# Shaping a nanobody against a P-II family nitrogen regulator

The chosen site on this P-II family nitrogen regulator mixes oily phenylalanine rings with charged side chains and polar backbone, spread mostly over helices and loops. The chemical problem is to cover such a surface while finding partners for polar groups that lose their water.

Target sequence: MKMIIAYIRPERFDRVKEALVEKGFFALSVTEIRGRGAQKGITLRGGKVSIDLLPKLKLEIGVEDTFAESVVHIIREAAWTGKVGDGRIFVLPVDFSVRVRDEHITTT

Starting nanobody: QVQLQESGGGLVQAGGSLRLSCAASRSLSRRYGMNWYRQPPGMQRELVATILYDGDATYADSVKGRFTISRDRARNTVYLQMNSLKPEDTGVYYCNAQRISDDGGGGDQYWGQGTQVTVSS

Modelled complex:
């Protein structure tokens, strides 16, 4: 099992969500965040560059190992603009997961 | 309750090509990914390629550019075209259908019995 964490442009969320649902991946969590990457923030009046935190969405998706690369591909293509600030995707191993409703721990 | 049957394996010289087929006993919904795994001699089974319902495909690094996974939904069949074969591609190739679970905790899986691919140098 993998946890996929993606930081994407807020305006790309609908495209990413629709691509995931179309391909059979229904579950995801979304968090509004502010972040800074290689993008230097916004240019202020007068041509000065200010380093600010920019709005991004954090997507979290638990997925079977088999489909981890597929989900990364889906998100990357749907979120892509080609410009600095497109975001980043992390893939984390999950030691085990537990459904809160279940009485037993499943280690897969 | 889904049966998978692989075919198309065999002996081939290095640099050659083979096409594997996997026939499913019935159609599978978009909730299933179709996969090819291989087990080299004395090694663990490893994922080779995945194809989603709409044809979106991913590949292991070791086979990118040489192998192509495809599907024919009308025939309930998945293919693996293997080009530029190397001795290290030798192994038993398994077709797998895995249901995409809502929580990533594992869905139903179905396995074929495997087909032998042997690449001679």
């Amino acid at each position: 099992m993998k946890m996929i964490i993606a930081y994407i442009r807020p305006e790309r969320f609908d495209r990413v969500k629709e691509a995931l649902v179309e391909k059979g991946f229904f579950a995801l969590s979304v968090t509004e965040i502010r972040g800074r990457g290689a993008q230097k923030g916004i240019t202020l009046r007068g041509g000065k560059v200010s380093i600010d935190l920019l709005p991004k969405l954090k997507l979290e998706i638990g997925v079977e190992d088999t489909f981890a690369e597929s989900v990364v591909h889906i998100i990357r293509e749907a979120a892509w603009t080609g410009k600095v600030g497109d975001g980043r995707i992390f893939v984390l191993p999950v030691d085990f997961s537990v459904r809160v409703r279940d009485e037993h721990i499943t280690t897969t | 309750q889904v049966q998978l049957q692989e075919s198309g394996g065999g002996l081939v010289q290095a640099g050659g090509s083979l096409r594997l087929s996997c026939a499913a006993s019935r159609s599978l919904s978009r909730r299933y990914g179709m996969n090819w795994y291989r087990q080299p001699p004395g090694m663990q089974r490893e994922l080779v390629a995945t194809i989603l319902y709409d044809g979106d495909a991913t590949y292991a690094d070791s086979v990118k550019g040489r192998f192509t996974i495809s599907r024919d939904r009308a025939r309930n069949t998945v293919y693996l075209q293997m080009n530029s074969l190397k001795p290290e591609d030798t192994g038993v190739y398994y077709c797998n259908a895995q249901r995409i679970s809502d929580d990533g905790g594992g869905g139903d899986q179905y396995w074929g019995q495997g087909t032998q691919v042997t690449v001679s140098s």

All structures and outcomes here are computed rather than measured, with each effect judged by how a prediction rates the interface. Each round is compared with the template, the best design so far. Numbering runs sequentially along each chain and follows no antibody scheme.

## 1. D54N and D103K

Binder D54, in CDR2, lies against target K23 and forms a salt bridge with it. Binder D103, in CDR3, pairs with target R99. What happens when the first charge is neutralized and the second reversed?

Result: The pair is predicted to be severely damaging, and the template stays. The variant cannot be placed reliably on the target. Repulsion between binder K103 and target R99 is plausible, but neither change is tested alone.

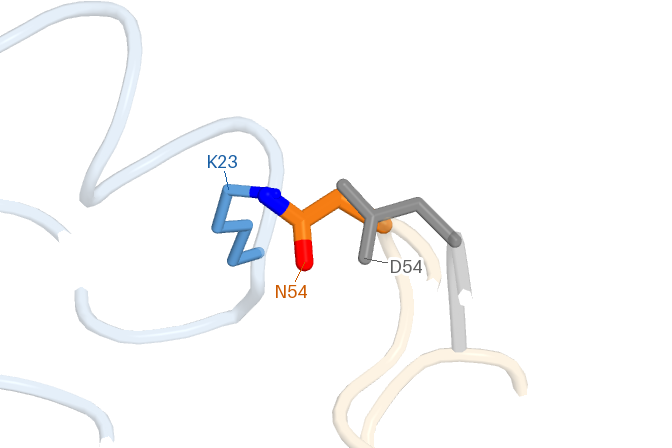
D54N near target K23, with the variant laid onto the template's pose; close-ups show the old side chain in gray, the new in orange and target residues in blue. Here and below, any dashes link polar atoms that lie close in one sampled model; the text follows the consensus of the predictions, so the two can differ.

## 2. D56E

Binder D56, in CDR2, also touches target K23 and pairs with its charge. How does an acid one carbon longer fare?

Result: It is predicted to be tolerated, with no clear gain, and is not kept. E56 retains the K23 contacts and hydrogen-bonds to target H73, but also approaches the negative target E77. These effects may cancel.

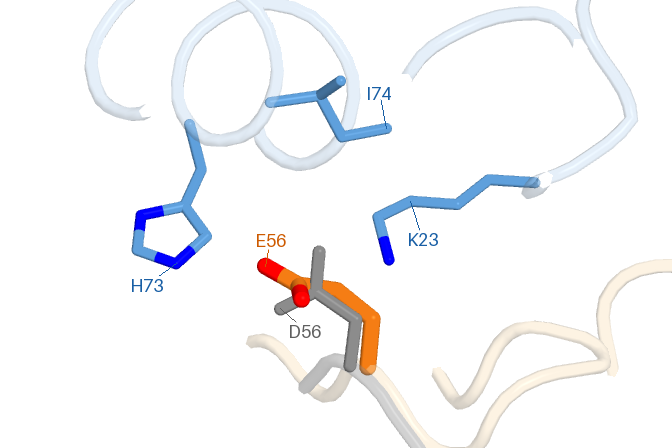
D56E with target K23, H73 and I74.

## 3. G106P

Binder G106 sits in a run of glycines in CDR3 and only grazes target E64. What does proline do here?

Result: The modelled interaction gets stronger, and G106P enters the template. P106 rests against target M1 and T108. Binder T50 gains a hydrogen bond to the target T66 backbone, and the binder G107 backbone gains one to target E64. Binder Y37 trades its bond to T66 for packing, while binder D54 stops packing against target K23 and binder T58 loses its bond to target S70. Proline probably supplies nonpolar surface while steadying a flexible loop.

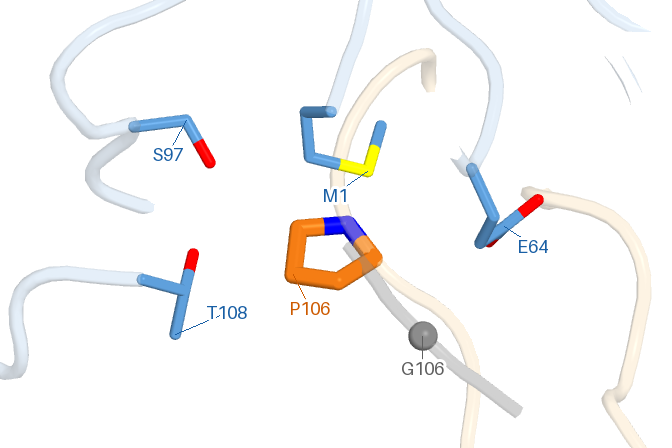
G106P with target M1, E64, S97 and T108.

## 4. I100V

Binder I100, in CDR3, nestles against target G24, F25 and F67. What follows from trimming it by one carbon?

Result: The change is expected to reduce affinity, so isoleucine stays. V100 still meets both rings but no longer reaches G24, and binder R30 loses its contacts with G24 and the target E22 backbone. The extra carbon seems to fill useful space.

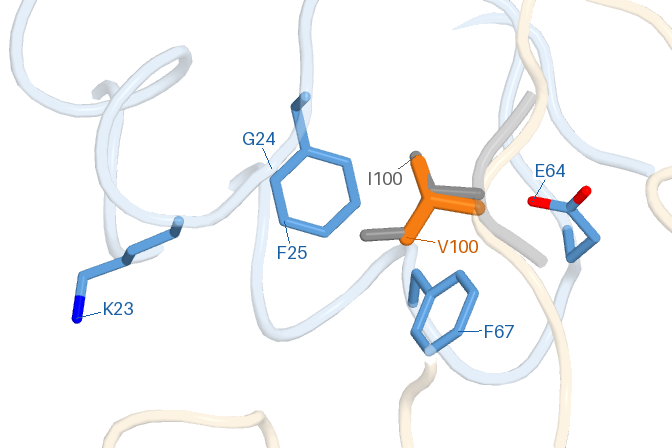
I100V with target K23, G24, F25, E64 and F67.

## 5. G33L

Binder G33, in CDR1, makes only faint contact with target F67. How does a leucine beside that ring fare?

Result: The variant ranks far lower and is discarded. No dependable binding pose emerges. Leucine generally suits aromatic neighbours, so the likelier trouble is a lack of room or a backbone shape that needs glycine.

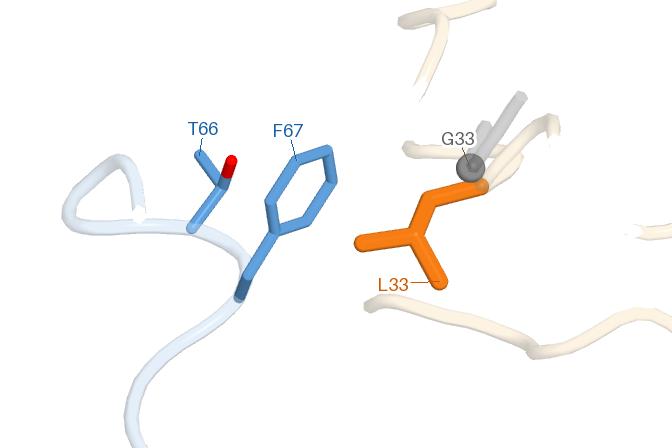
G33L with target T66 and F67.

## 6. Y59F

Binder Y59, in CDR2, just brushes target E69. What is the effect of removing its hydroxyl?

Result: The modelled interaction is essentially unchanged, and the template keeps tyrosine. F59 is equally peripheral, suggesting that the hydroxyl contributes little to this interface.

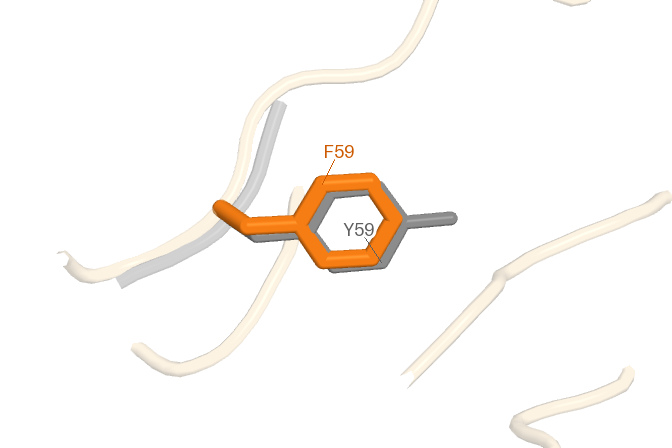
Y59F, with no target residue close enough to draw.

## 7. D54W

In the current template, binder D54 still forms its salt bridge with target K23. What happens when tryptophan replaces this small acid?

Result: The change is predicted to be advantageous and is carried forward. W54 lies against target E22 and hydrogen-bonds to both its backbone and its side chain. Binder D56 now packs against K23, while binder L52 ceases to. Binder R30 loses its bond to the E22 backbone, and binder Y37 its packing with target T66. The broad indole, with its hydrogen-bond donor, apparently offers more than a second acid beside K23.

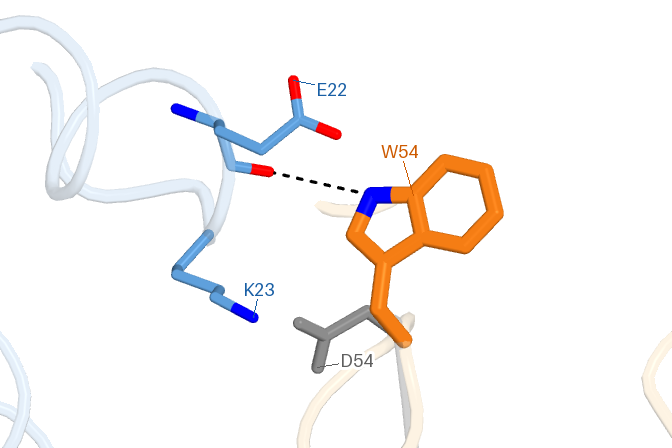
D54W with target E22 and K23.

## 8. G33K

Binder G33 has no side chain and lies at the fringe of target F67. How does a long, flexible, charged lysine do there?

Result: It is expected to reduce affinity sharply, and glycine stays. As with leucine, the pose is too uncertain to assign contacts. Similar outcomes for oily and charged residues point toward size or backbone geometry as the cause.

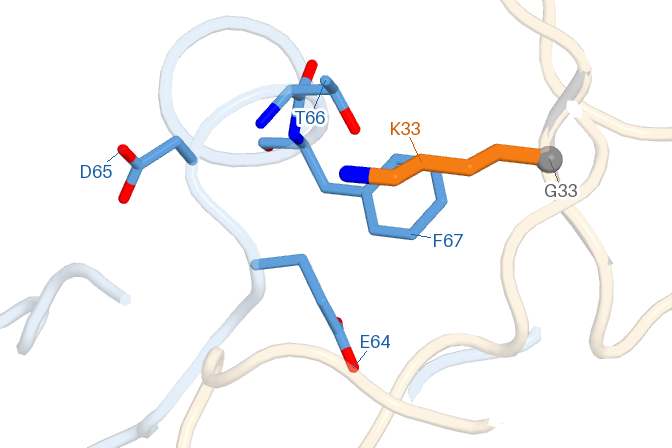
G33K laid onto the template's pose, with target E64, D65, T66 and F67.

## 9. R30K and G105T

Binder R30, in CDR1, now forms a salt bridge with target E22 and touches target G24. Binder G105, in CDR3, skims target M1, E64 and S97. What do lysine and threonine do together?

Result: The pair is expected to enhance affinity, and both join the template. K30 hydrogen-bonds to the target V21 backbone and lies against target G24 and F26. T105 makes only glancing contacts, but nearby binder D103 regains a salt bridge with target R99, and the binder G104 backbone bonds to target S97. Better seating of either loop could explain the gain, so neither change takes the credit alone.

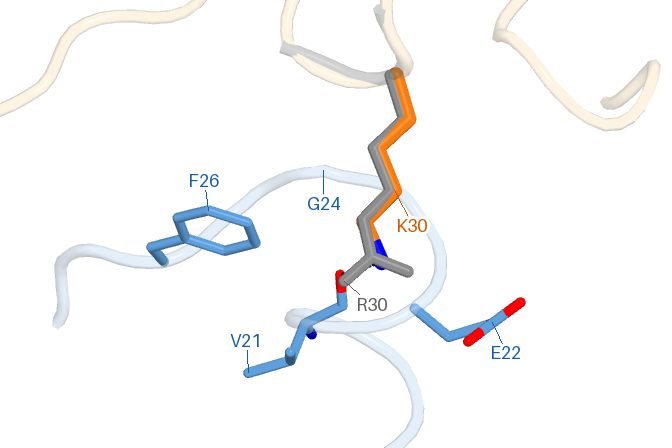
R30K with target V21, E22, G24 and F26.

## 10. G107R

Binder G107, in CDR3, hydrogen-bonds to target E64 through its backbone. What comes of placing arginine near that acid?

Result: The modelled interaction gets weaker, and the change is dropped. The backbone bond disappears, and R107 ends up near the positive target R99. Elsewhere, binder K30, T50 and W54 lose contacts while binder R31, Y37 and Q98 gain some. Repulsion and a shifted loop are likely contributors.

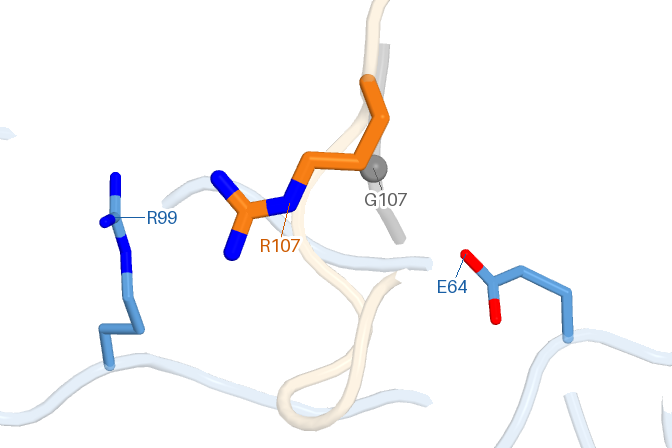
G107R with target E64 and R99.

## 11. R31P

Binder R31, in CDR1, hydrogen-bonds to the target G24 backbone and leans on target F26. How does proline fare in this loop?

Result: The prediction is that it is highly damaging, so arginine remains. P31 makes no consistent contact with the target. Proline lacks arginine's reach and hydrogen-bond donors, which probably explains the loss, and it may also distort the loop.

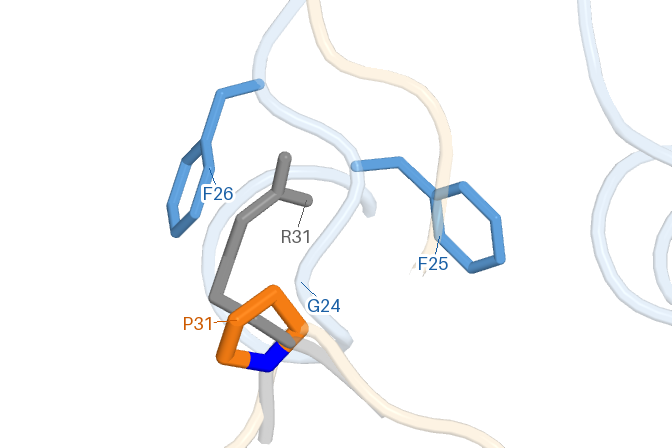
R31P with target G24, F25 and F26.

## 12. R99K

The binder's own R99, in CDR3, has only marginal contact with target E64 and F67. What does exchanging it for lysine do?

Result: The variant ranks about level with the template and is not adopted. K99 is just as loosely engaged, so the choice between these positive side chains seems to matter little.

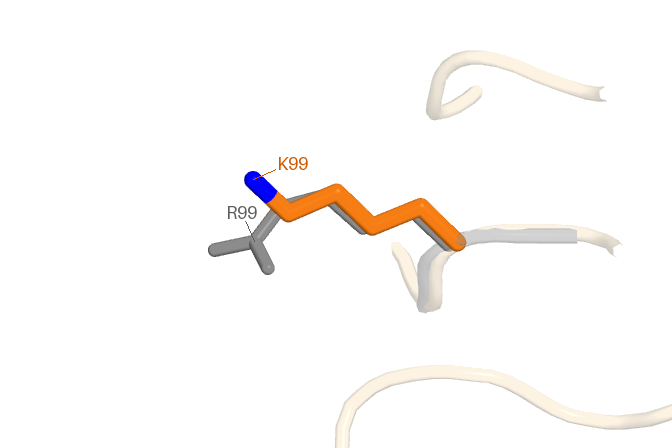
Binder R99K, with no target residue near enough to show.

## 13. G33V

Binder G33 remains in slight contact with target F67. What happens with valine, which is more compact than leucine or lysine?

Result: The modelled interaction becomes much weaker, and the template is unchanged. Again there is no trustworthy pose. All three replacements fit the inference that this position needs glycine's small size or backbone freedom.

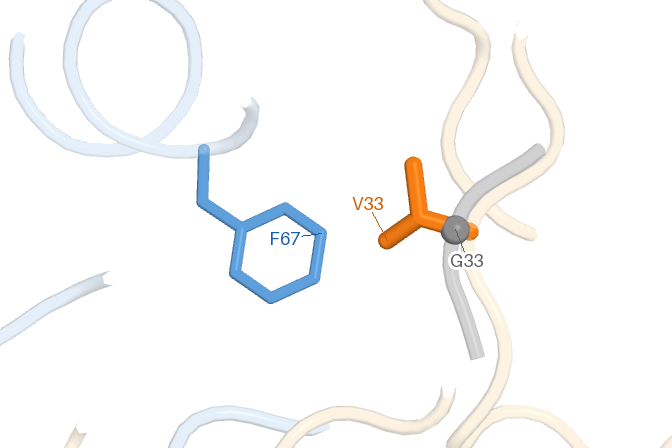
G33V with target F67.

## 14. R31W

Binder R31 combines a bond to the target G24 backbone with packing against target F26. How does an aromatic side chain compare?

Result: Tryptophan ranks far lower and is set aside. W31 touches G24 and F26 but lacks the hydrogen bond. Binder K30 loses its packing with both, and binder L52 parts from target F25. Taken with proline, this suggests that arginine's backbone bond and slender shape both matter.

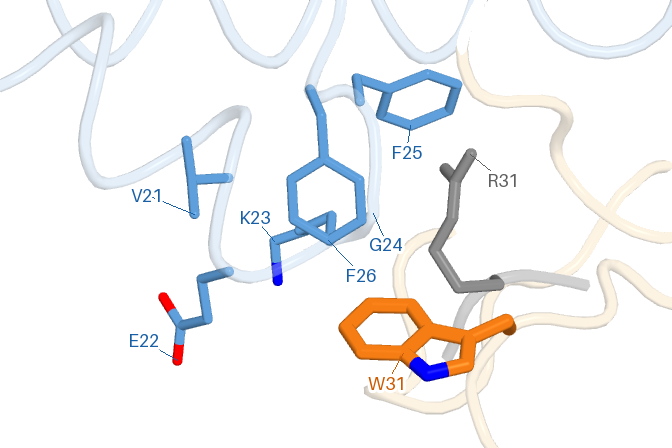
R31W with target residues V21 through F26.

## 15. L52Y

Binder L52, in CDR2, sits against target F25, F67 and S70. What is the effect of tyrosine's ring and hydroxyl?

Result: A large reduction in affinity is expected, and leucine is retained. Y52 keeps F67 and S70 but loses F25. It bonds to the target T66 backbone, while binder T50 loses its own bond there. Binder W54 and T105 gain packing, but binder K30 comes away from target G24 and F26. The larger ring may shift the binder enough to outweigh its new contacts.

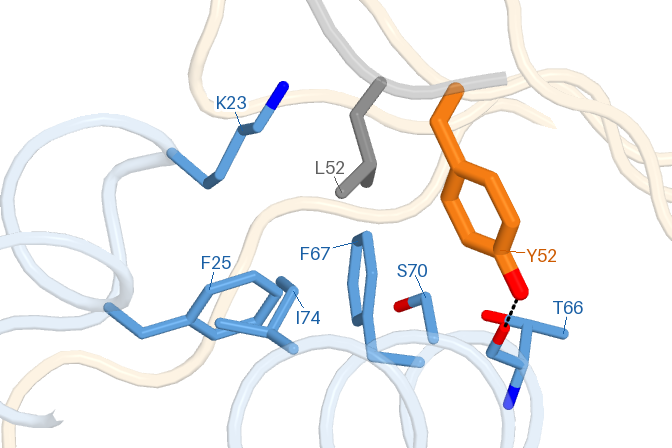
L52Y with target K23, F25, T66, F67, S70 and I74.

## 16. P106A

The ring of binder P106 contacts target M1 and T108. How does alanine perform in its place?

Result: The change is predicted to be damaging, so proline stays. A106 only skirts target M1, E64, T106 and T107. Both alanine and glycine rank below proline, consistent with a role for the ring's packing, its rigidity or both.

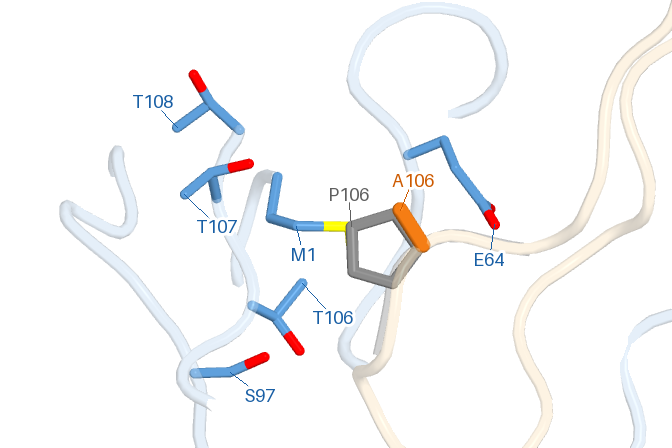
P106A with target M1, E64, S97, T106, T107 and T108.

## What this target wants from a binder

The best design carries R30K, D54W, G105T and G106P, and ranks far higher than the starting nanobody.

Final sequence: QVQLQESGGGLVQAGGSLRLSCAASRSLSKRYGMNWYRQPPGMQRELVATILYWGDATYADSVKGRFTISRDRARNTVYLQMNSLKPEDTGVYYCNAQRISDDGTPGDQYWGQGTQVTVSS

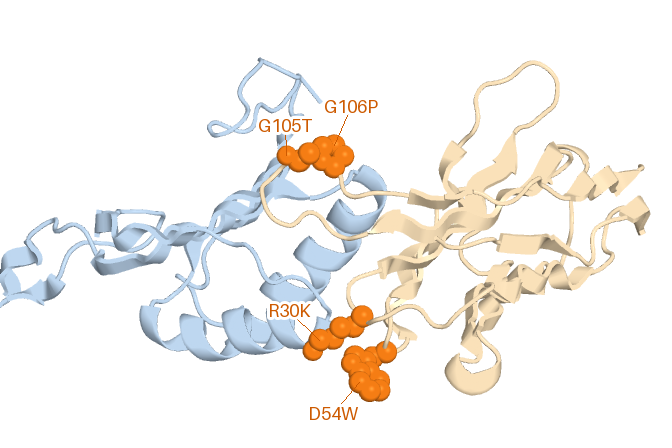
The final complex, with the target pale blue, the binder pale orange and side chains that differ from the start as orange spheres.

At the centre, the predictions favor closely fitted aliphatic side chains, binder L52 and I100, against target F25 and F67. Binder T50 and Q98 also cover F67, while binder N35, L47 and T50 meet target T66, although these positions are not varied.

Along target V21 to F26, they favor side chains that combine packing with hydrogen bonds to the backbone: binder K30, R31 and W54. An acid at binder position 56, either aspartate or glutamate, pairs with target K23.

In CDR3, the favored arrangement sets binder P106 against target M1 and T108 and pairs binder D103 with target R99. The backbones of binder S101 and G107 bond to target E64, and that of binder G104 to target S97.

The predictions argue against replacing binder G33 or R31, shortening I100, enlarging L52 to tyrosine or removing the P106 ring, and probably against bringing positive charge near target R99. They favor new contacts that leave the fit around the target's phenylalanines intact.